# Designing a minibinder against an amidase nicotinamidase family protein

The target is an amidase nicotinamidase family protein from the Terrabacteria group.

Target sequence: MNYDAMIIIDMQTALINEHPFNERKVISNIQELISLCRMQNIPLIYIRHDGGTGDELEKGTEGWEIHKALAPSQEDCIIDKKYNSAFRQTVLREYLENLNAKKIIMCGMQTEYCFDVSCKVAFEYGYEVTIPKDTTTTFDNDFTSGEKLARYYEEKIWNHRYANVLSIDEIRDTM

Starting binder sequence: RRHDDPEDAEEIVELALEAFEEFSSGHENKRLLMFLVQRAMRRTGREDLDPEYLLQRVIEKLEQ

This is the structural model for those sequences.
């Protein structure tokens, strides 16, 4: 109907166990969106970062796996990546084109890293990106808090520039 | 077309496995596996083969 796919970026066990900003609410919101997408037969695509040997996200480790609260089913697609963008050297674009996808929902982490670049690349490829409110997260750093980063990107960077930032209720009403 | 040509089927299975190892992992990724099987069928000009059969062969190899 109005959404062709949902992409869930890097919601992996090692990252979530480090307690990024608002992780419980972010997970709950993503769970709700997953349920809505399944009811509407909207494909789910999980992106999983392979951090390489010795990294907390080393392929094959427990920390690298998609967090169990968001566990994919056999009907879901999982695409591994090695760069910040979910599109760089992956089959994601070809997969989306095979679905004839134009309008996509994107969520996940980290707000200002993998998620941000993936959203902007999707925009540059011509996808219409919807970002559900309170479905990205990140950590505090030397400059600011994860909360301020998440709010700043939603309100000032993405909305009306690269994506439509909508509440879950607004997304449900347009499904 | 031939349904029982194991050399043609095996080539496609191996191409799909190679792509899967490049782009993902895990047996529970059947949606991506089917996409990669069909991608290999298109690239080799063998869309006449049975994608469900080829998918099952790929899954069997991953479970080994």
């Amino acid at each position: 109907m109005n959404y062709d796919a949902m992409i869930i970026i890097d919601m992996q066990t090692a990252l979530i166990n480090e307690h990024p900003f608002n992780e419980r609410k972010v997970i709950s919101n993503i769970q709700e969106l997953i349920s809505l997408c399944r009811m509407q037969n909207i494909p789910l695509i999980y992106i999983r970062h392979d951090g390489g040997t010795g990294d907390e996200l080393e392929k094959g480790t427990e920390g690298w796996e998609i967090h169990k609260a968001l566990a994919p089913s056999q009907e879901d697609c999982i695409i591994d990546k090695k760069y910040n963008s979910a599109f760089r050297q992956t089959v994601l674009r070809e997969y989306l084109e095979n679905l004839n996808a134009k309008k996509i929902i994107m969520c996940g982490m980290q707000t200002e890293y993998c998620f941000d670049v993936s959203c902007k690349v999707a925009f540059e490829y011509g996808y219409e990106v919807t970002i559900p409110k309170d479905t990205t997260t990140t950590f505090d750093n030397d400059f600011t808090s994860g909360e301020k980063l998440a709010r700043y990107y939603e309100e000032k960077i993405w909305n009306h520039r690269y994506a439509n930032v909508l509440s879950i209720d607004e997304i449900r009403d347009t499904m | 077309r031939r349904h029982d040509d194991p050399e043609d089927a095996e080539e496609i299975v191996e191409l799909a496995l190679e792509a899967f190892e490049e782009f993902s992992s895990g047996h529970e990724n059947k949606r991506l596996l089917m996409f990669l099987v069909q991608r290999a069928m298109r690239r080799t000009g063998r869309e006449d083969l049975d994608p469900e059969y080829l998918l099952q062969r790929v899954i069997e190899k991953l479970e080994q």

All the structures here are computational predictions, and every effect is judged from the modelled interface rather than measured.

## The binder's helices and connecting loops

We begin with K30S/F35W, in the binder's second helix, which is expected to hurt. Tryptophan covers the same target residues as phenylalanine did, V91, E94, Y95 and N98, while serine gives up a faint contact with the target's Q74. Elsewhere, binder E21 gains a salt bridge to target K59, and binder N29 loses its hydrogen bond to the backbone of target I78. These mixed changes single out neither replacement. The starting sequence remains the parent, the best design so far, on which the next is built.

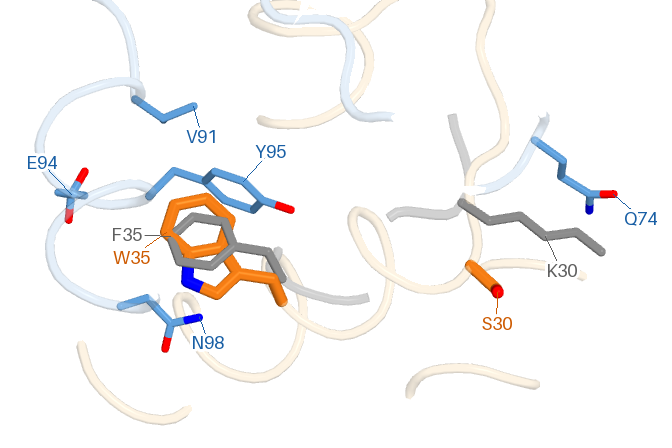
K30S/F35W near target Q74, V91, E94, Y95 and N98, with old side chains in gray, new ones in orange and target residues in blue. These views use one predicted model apiece and draw its polar contacts as dashes; the text goes by what most predictions agree on, which may be fewer bonds.

E21D/F23M, in the first helix, is also expected to hurt. In the parent, E21 only brushes the target's K59, but F23 rests against target T90 and V91 and makes a backbone-to-backbone hydrogen bond with D80. The new design has no reliable placement on the target. Trading a flat ring for a flexible chain is a plausible cause, though the replacements are not tested separately.

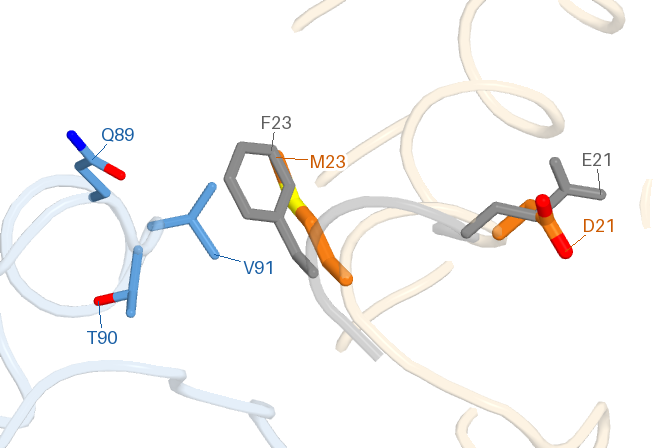
E21D/F23M, shown with target Q89, T90 and V91.

With D48G, we expect essentially no difference. This binder loop position makes no lasting contact with the target as either aspartate or glycine, and the parent stays.

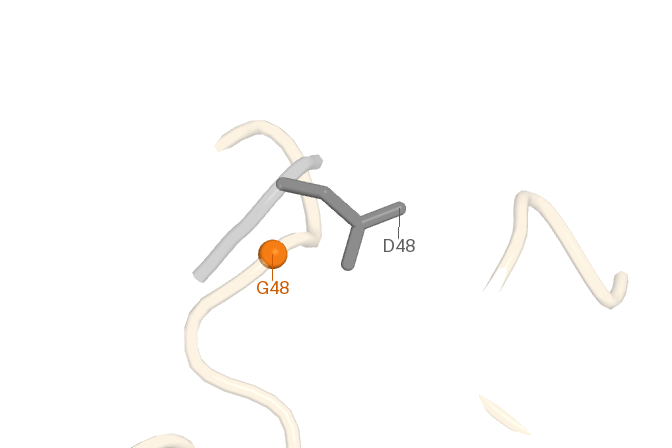
D48G, with no target residue close enough to draw.

N29D/R39A is expected to hurt badly. The parent's loop residue N29 lies against target I78 and hydrogen-bonds to its backbone, while R39, in the second helix, forms a salt bridge with target E94. Aspartate lacks asparagine's hydrogen-bond donor, and alanine cannot pair with an acid. Either loss could explain why the binder's position becomes uncertain.

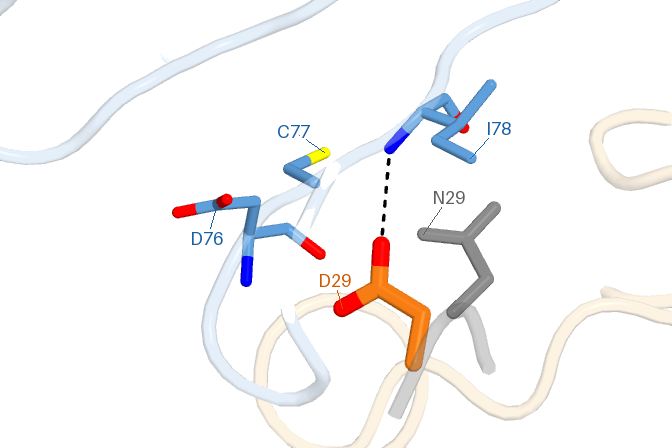
N29D beside target D76, C77 and I78.

## The loop along the target's strand, and its neighbors

Next comes S25P/E28P, which is expected to help. The binder shifts on the target. P25 gives up serine's side-chain hydrogen bond to target R48, keeps the backbone one, and nestles against target K59 and D80. Where E28 merely grazed target Q74, P28 makes a backbone hydrogen bond to it.

Between them, binder H27 now lies on target I78 and bonds to the backbone of S73 and D76. Some contacts go, including those of binder N29 and R31 with the target's backbone and of binder L32 with target C77. Proline restricts a backbone, so the pair may hold the loop in a shape that fits here. This design becomes the parent.

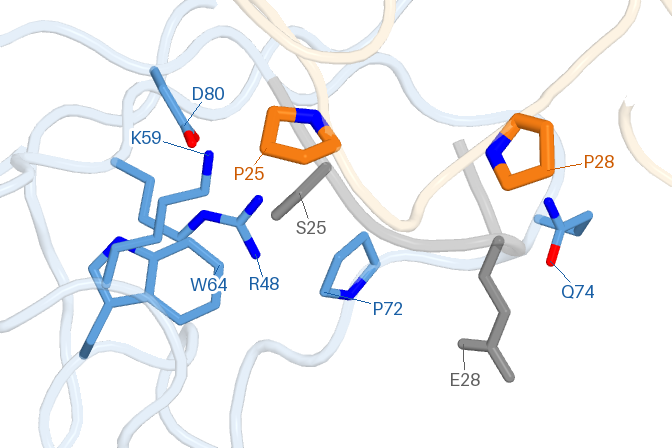
S25P/E28P among target R48, K59, W64, P72, Q74 and D80.

For E22R/F23L, the expectation is that it hurts a great deal. Binder E22 has only a marginal contact with target D80, whereas F23 sits firmly on T90 and V91. With arginine and leucine there, no dependable complex emerges. Leucine may be a poor stand-in for the ring, but the charge reversal next door could contribute too.

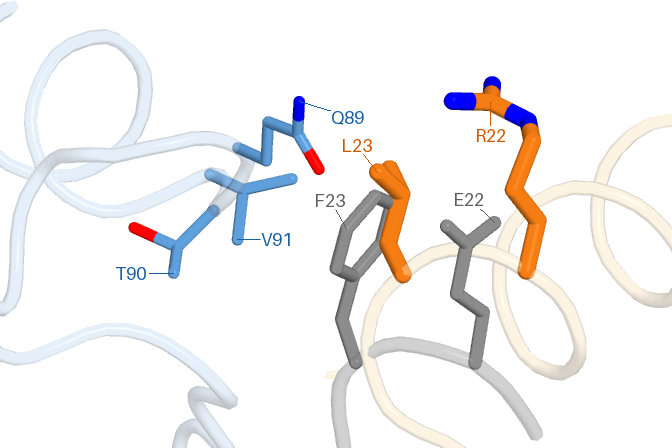
E22R/F23L, drawn with target Q89, T90 and V91.

R39I, on its own, is expected to hurt severely. The parent's arginine leans on target V91 and makes the salt bridge with E94. Isoleucine, shorter and uncharged, hardly reaches E94. Binder N29 picks up hydrogen bonds to the backbone of target Q74 and E75, but these do not compensate. We can reasonably infer that position 39 needs arginine's reach, its charge or both.

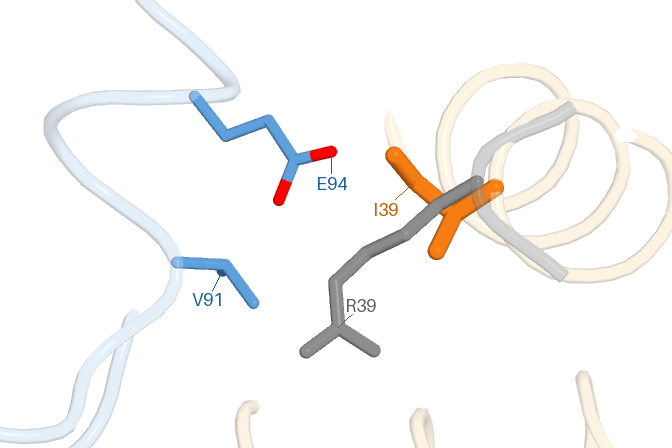
R39I facing target V91 and E94.

The pair R31V/Q38S, in the second helix, is expected to hurt heavily as well. In this parent, R31 lies against target Y95 and L99, and Q38 just touches N98. The new design cannot be placed with confidence. Valine and serine are both shorter and less suited to a helix than the residues they replace, so the trouble may lie in the binder's own structure.

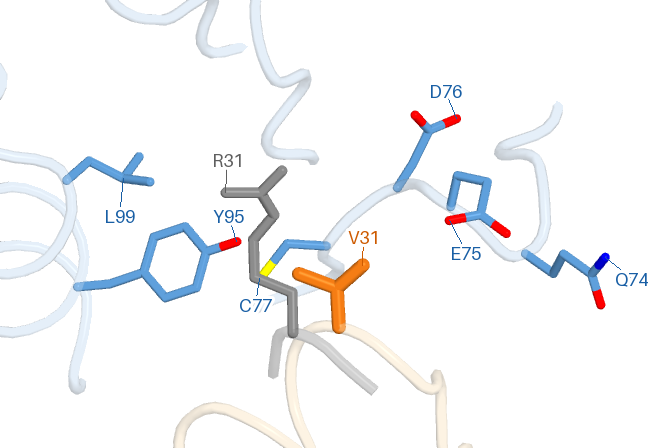
R31V near target Q74 to C77, Y95 and L99.

Back in the loop, P28R should neither help nor hurt. Arginine loses proline's backbone hydrogen bond to target Q74, while binder N29 gains bonds to the backbone of Q74 and E75. The neighbor may be making up the difference. Proline is evidently not essential here, but it stays in the parent.

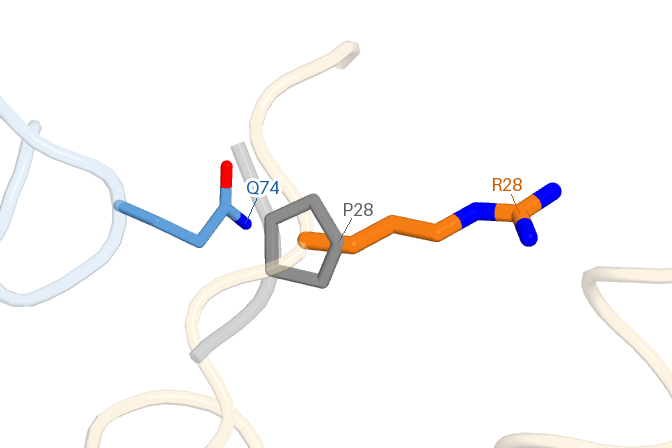
P28R next to target Q74.

R31E, too, is expected to leave things about level. Glutamate keeps only a trace of arginine's contact with target Y95 and none with L99, and binder N29 again bonds to the backbone of target Q74 and E75. Since even a charge reversal is tolerated, losing R31's contacts is unlikely to explain R31V/Q38S by itself. The parent is unchanged.

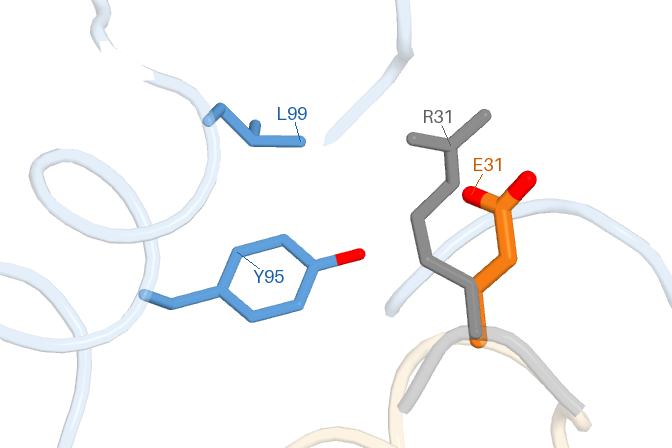
R31E alongside target Y95 and L99.

## Around the target's D80 and V91

We expect P25W/F35K to hurt greatly. The parent's P25 fits against target K59 and D80 and bonds through its backbone to R48, while F35 covers V91, E94, Y95 and N98. After the replacements, the modelling cannot settle where the binder sits. Tryptophan may be too bulky for the loop, or lysine may bring a charge to a partly nonpolar surface that prefers a ring.

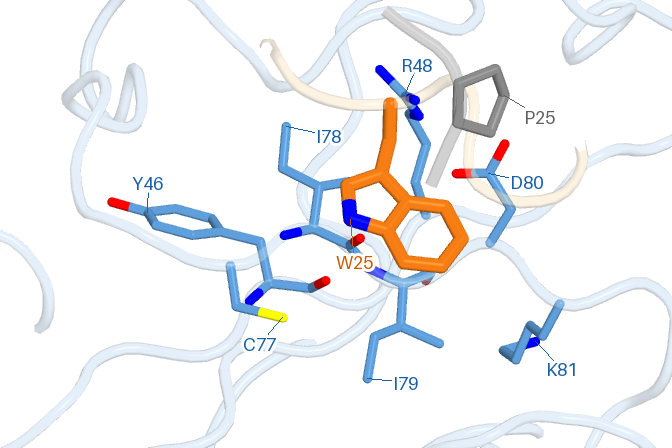
P25W, laid onto the parent's pose, with target Y46, R48 and C77 to K81.

P25Y/L54A is expected to help. Tyrosine keeps the backbone hydrogen bond to target R48 and the contact with K59, and now reaches W64. The backbones of binder Y25 and S24 also gain hydrogen bonds to target D80. Position 54, in the third helix, stays clear of the target before and after.

An aromatic ring suits both a tryptophan neighbor and the hydrocarbon stretch of a lysine, so tyrosine is the likelier contributor, although it is not tested alone. Both replacements pass into the new parent.

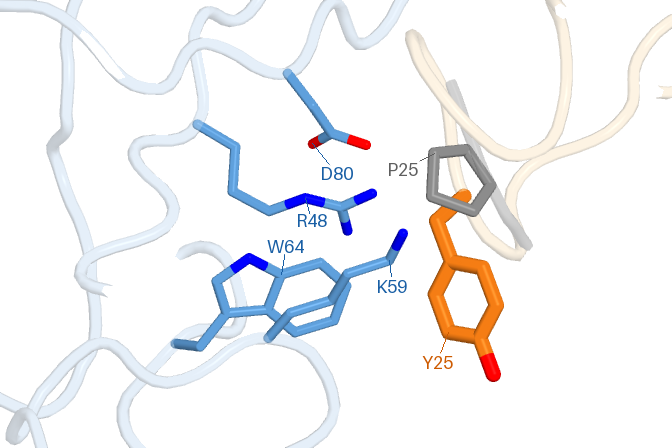
P25Y with target R48, K59, W64 and D80.

F23Y/R39H is expected to hurt considerably. Tyrosine adds a hydroxyl to the ring that rests on target T90 and V91, and histidine, short and mostly neutral, replaces the arginine paired with target E94. No trustworthy arrangement is found. Given R39I, the change at 39 could be enough, so we learn little about the hydroxyl.

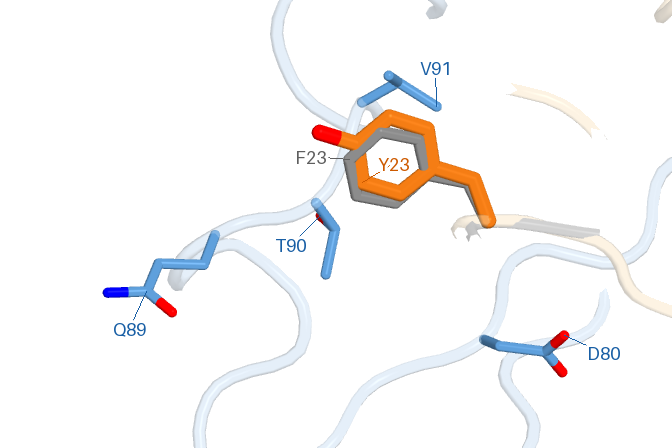
F23Y beside target D80, Q89, T90 and V91.

On the current parent, N29D/R39A is again expected to hurt badly. This time we can see the contacts. Binder D29 lies against target E75 and D76, but lacks the hydrogen bond that N29 makes to the backbone of D76, and it puts a negative charge beside acidic residues. Binder A39 loses touch with target V91 and E94 altogether. Both changes look unfavorable, and we cannot divide the blame.

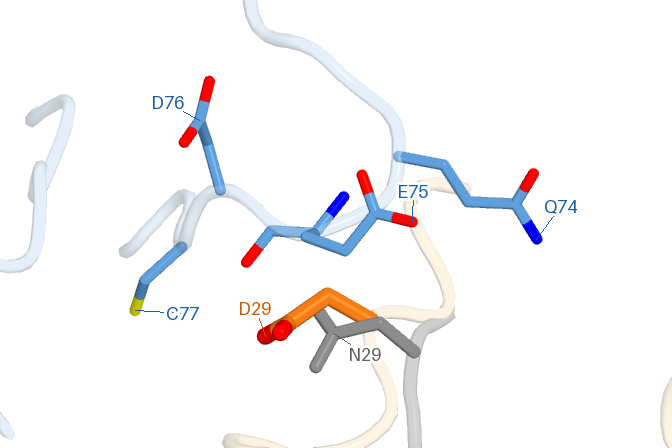
N29D against target Q74, E75, D76 and C77.

With F23Y/Y25L, the design is expected to be hurt substantially. The binder moves. Its Y23 still touches target T90 and V91, and now Q89, but loses the backbone bond to D80. Its L25 leaves target R48 and W64 for D50, D80 and K82, with backbone bonds to K59 and D80.

Binder S24 loses its hydrogen bonds to target I78 and D80, and binder E21 its bond to K59. New links, from binder G26 to target D80 and from binder R31 to target E75, do not make up for this. The parent's loop arrangement seems to fit better, whichever replacement disturbs it.

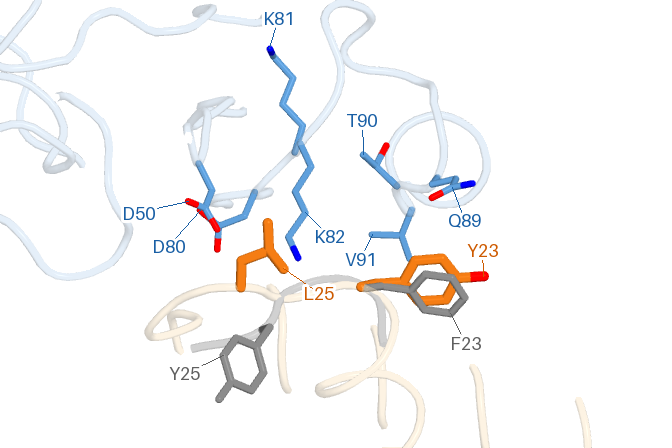
F23Y/Y25L, with the old binder laid onto the new pose, near target D50, D80 to K82 and Q89 to V91.

F23M/Y25F is likewise expected to hurt a lot. It removes the ring that lies on target T90 and V91, and takes the hydroxyl off the ring that meets K59 and W64. The resulting placement is too uncertain to interpret. Methionine at 23 also appears in the unsuccessful E21D/F23M, so this does not show that Y25 needs its hydroxyl.

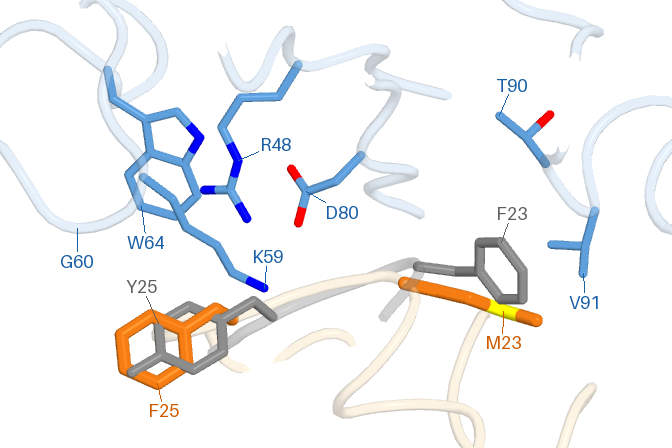
F23M/Y25F amid target R48, K59, G60, W64, D80, T90 and V91.

## The first two helices and the loop between them

V13A is expected to have no real effect. Neither valine nor alanine at this first-helix position holds a contact with the target, and we keep the parent.

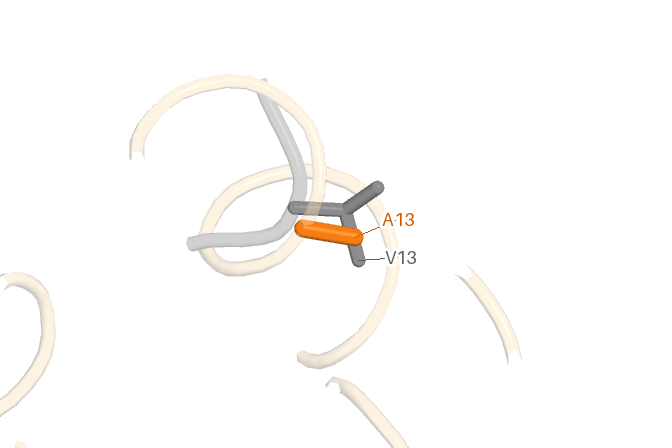
V13A, with no target residue near enough to show.

The single replacement L32F, in the second helix, is expected to help. The parent's leucine only skims target C77 and Y95. Phenylalanine presses against both and extends to I79 and V91. The larger ring probably fills a hydrophobic space between the target's strand and helix that leucine leaves partly empty. With nothing else replaced, the gain belongs to F32, and this design becomes the parent.

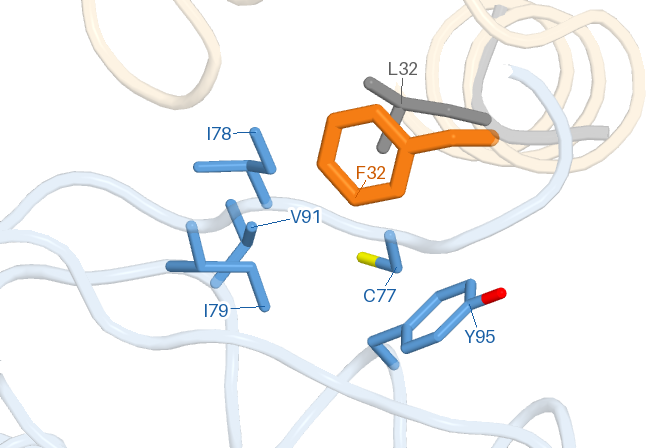
L32F among target C77, I78, I79, V91 and Y95.

V13A/P28V should make little difference either way. Binder A13 remains away from the target, and V28 keeps proline's backbone hydrogen bond to target Q74, although binder H27 loses its bond to the backbone of S73. Position 28 again looks tolerant, and neither replacement is carried forward.

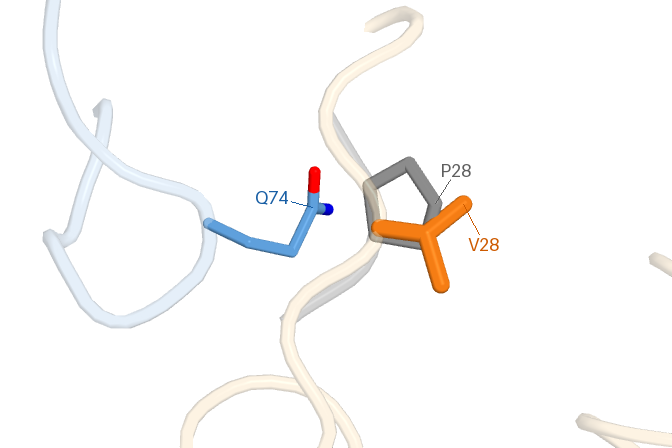
P28V beside target Q74.

## What the target wants

The best design overall is the one made by L32F. It differs from the start by S25Y/E28P/L32F/L54A, has a confidently modelled interface, and is predicted to be far better than the starting binder.

Its sequence is: RRHDDPEDAEEIVELALEAFEEFSYGHPNKRFLMFLVQRAMRRTGREDLDPEYALQRVIEKLEQ

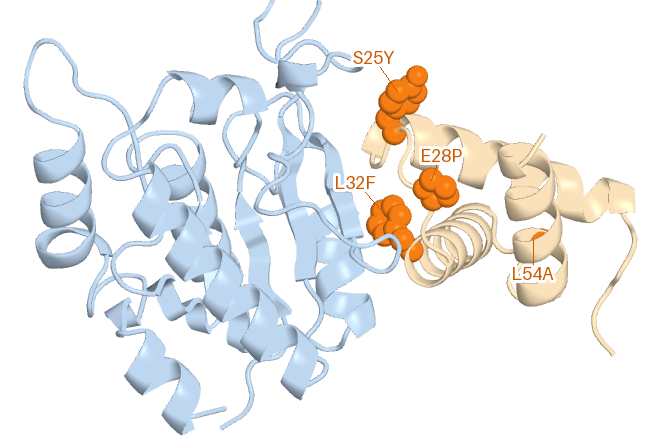
The whole final complex, with the target in pale blue, the binder in pale orange and side chains that differ from the start as orange spheres.

The predictions favor aromatic rings over the target's nonpolar surfaces. Binder F32 lies against C77, I79, V91 and Y95, and binder F35 against V91, E94, Y95 and N98. Binder F23 covers T90 and V91. The evidence is cleanest for F32. Every design that replaces F23 or F35 fares worse, but each carries a second replacement.

They also favor a loop that hydrogen-bonds along the target. Binder residues 23 to 25 engage target R48, I78 and D80, with the ring of Y25 on K59 and W64. Binder H27 and N29 supply polar side chains to the target's backbone around S73 and D76. On the second helix, the preference is for a long, positive side chain, R39, paired with target E94.

There is more freedom at binder position 28, which accepts proline, arginine or valine, and at 31, which accepts glutamate. The replacements at 13 and 48, away from the target, change little. The predictions argue most directly against losing R39, and more tentatively against an acid at 29, a charge at 35, or trading away F23 or Y25.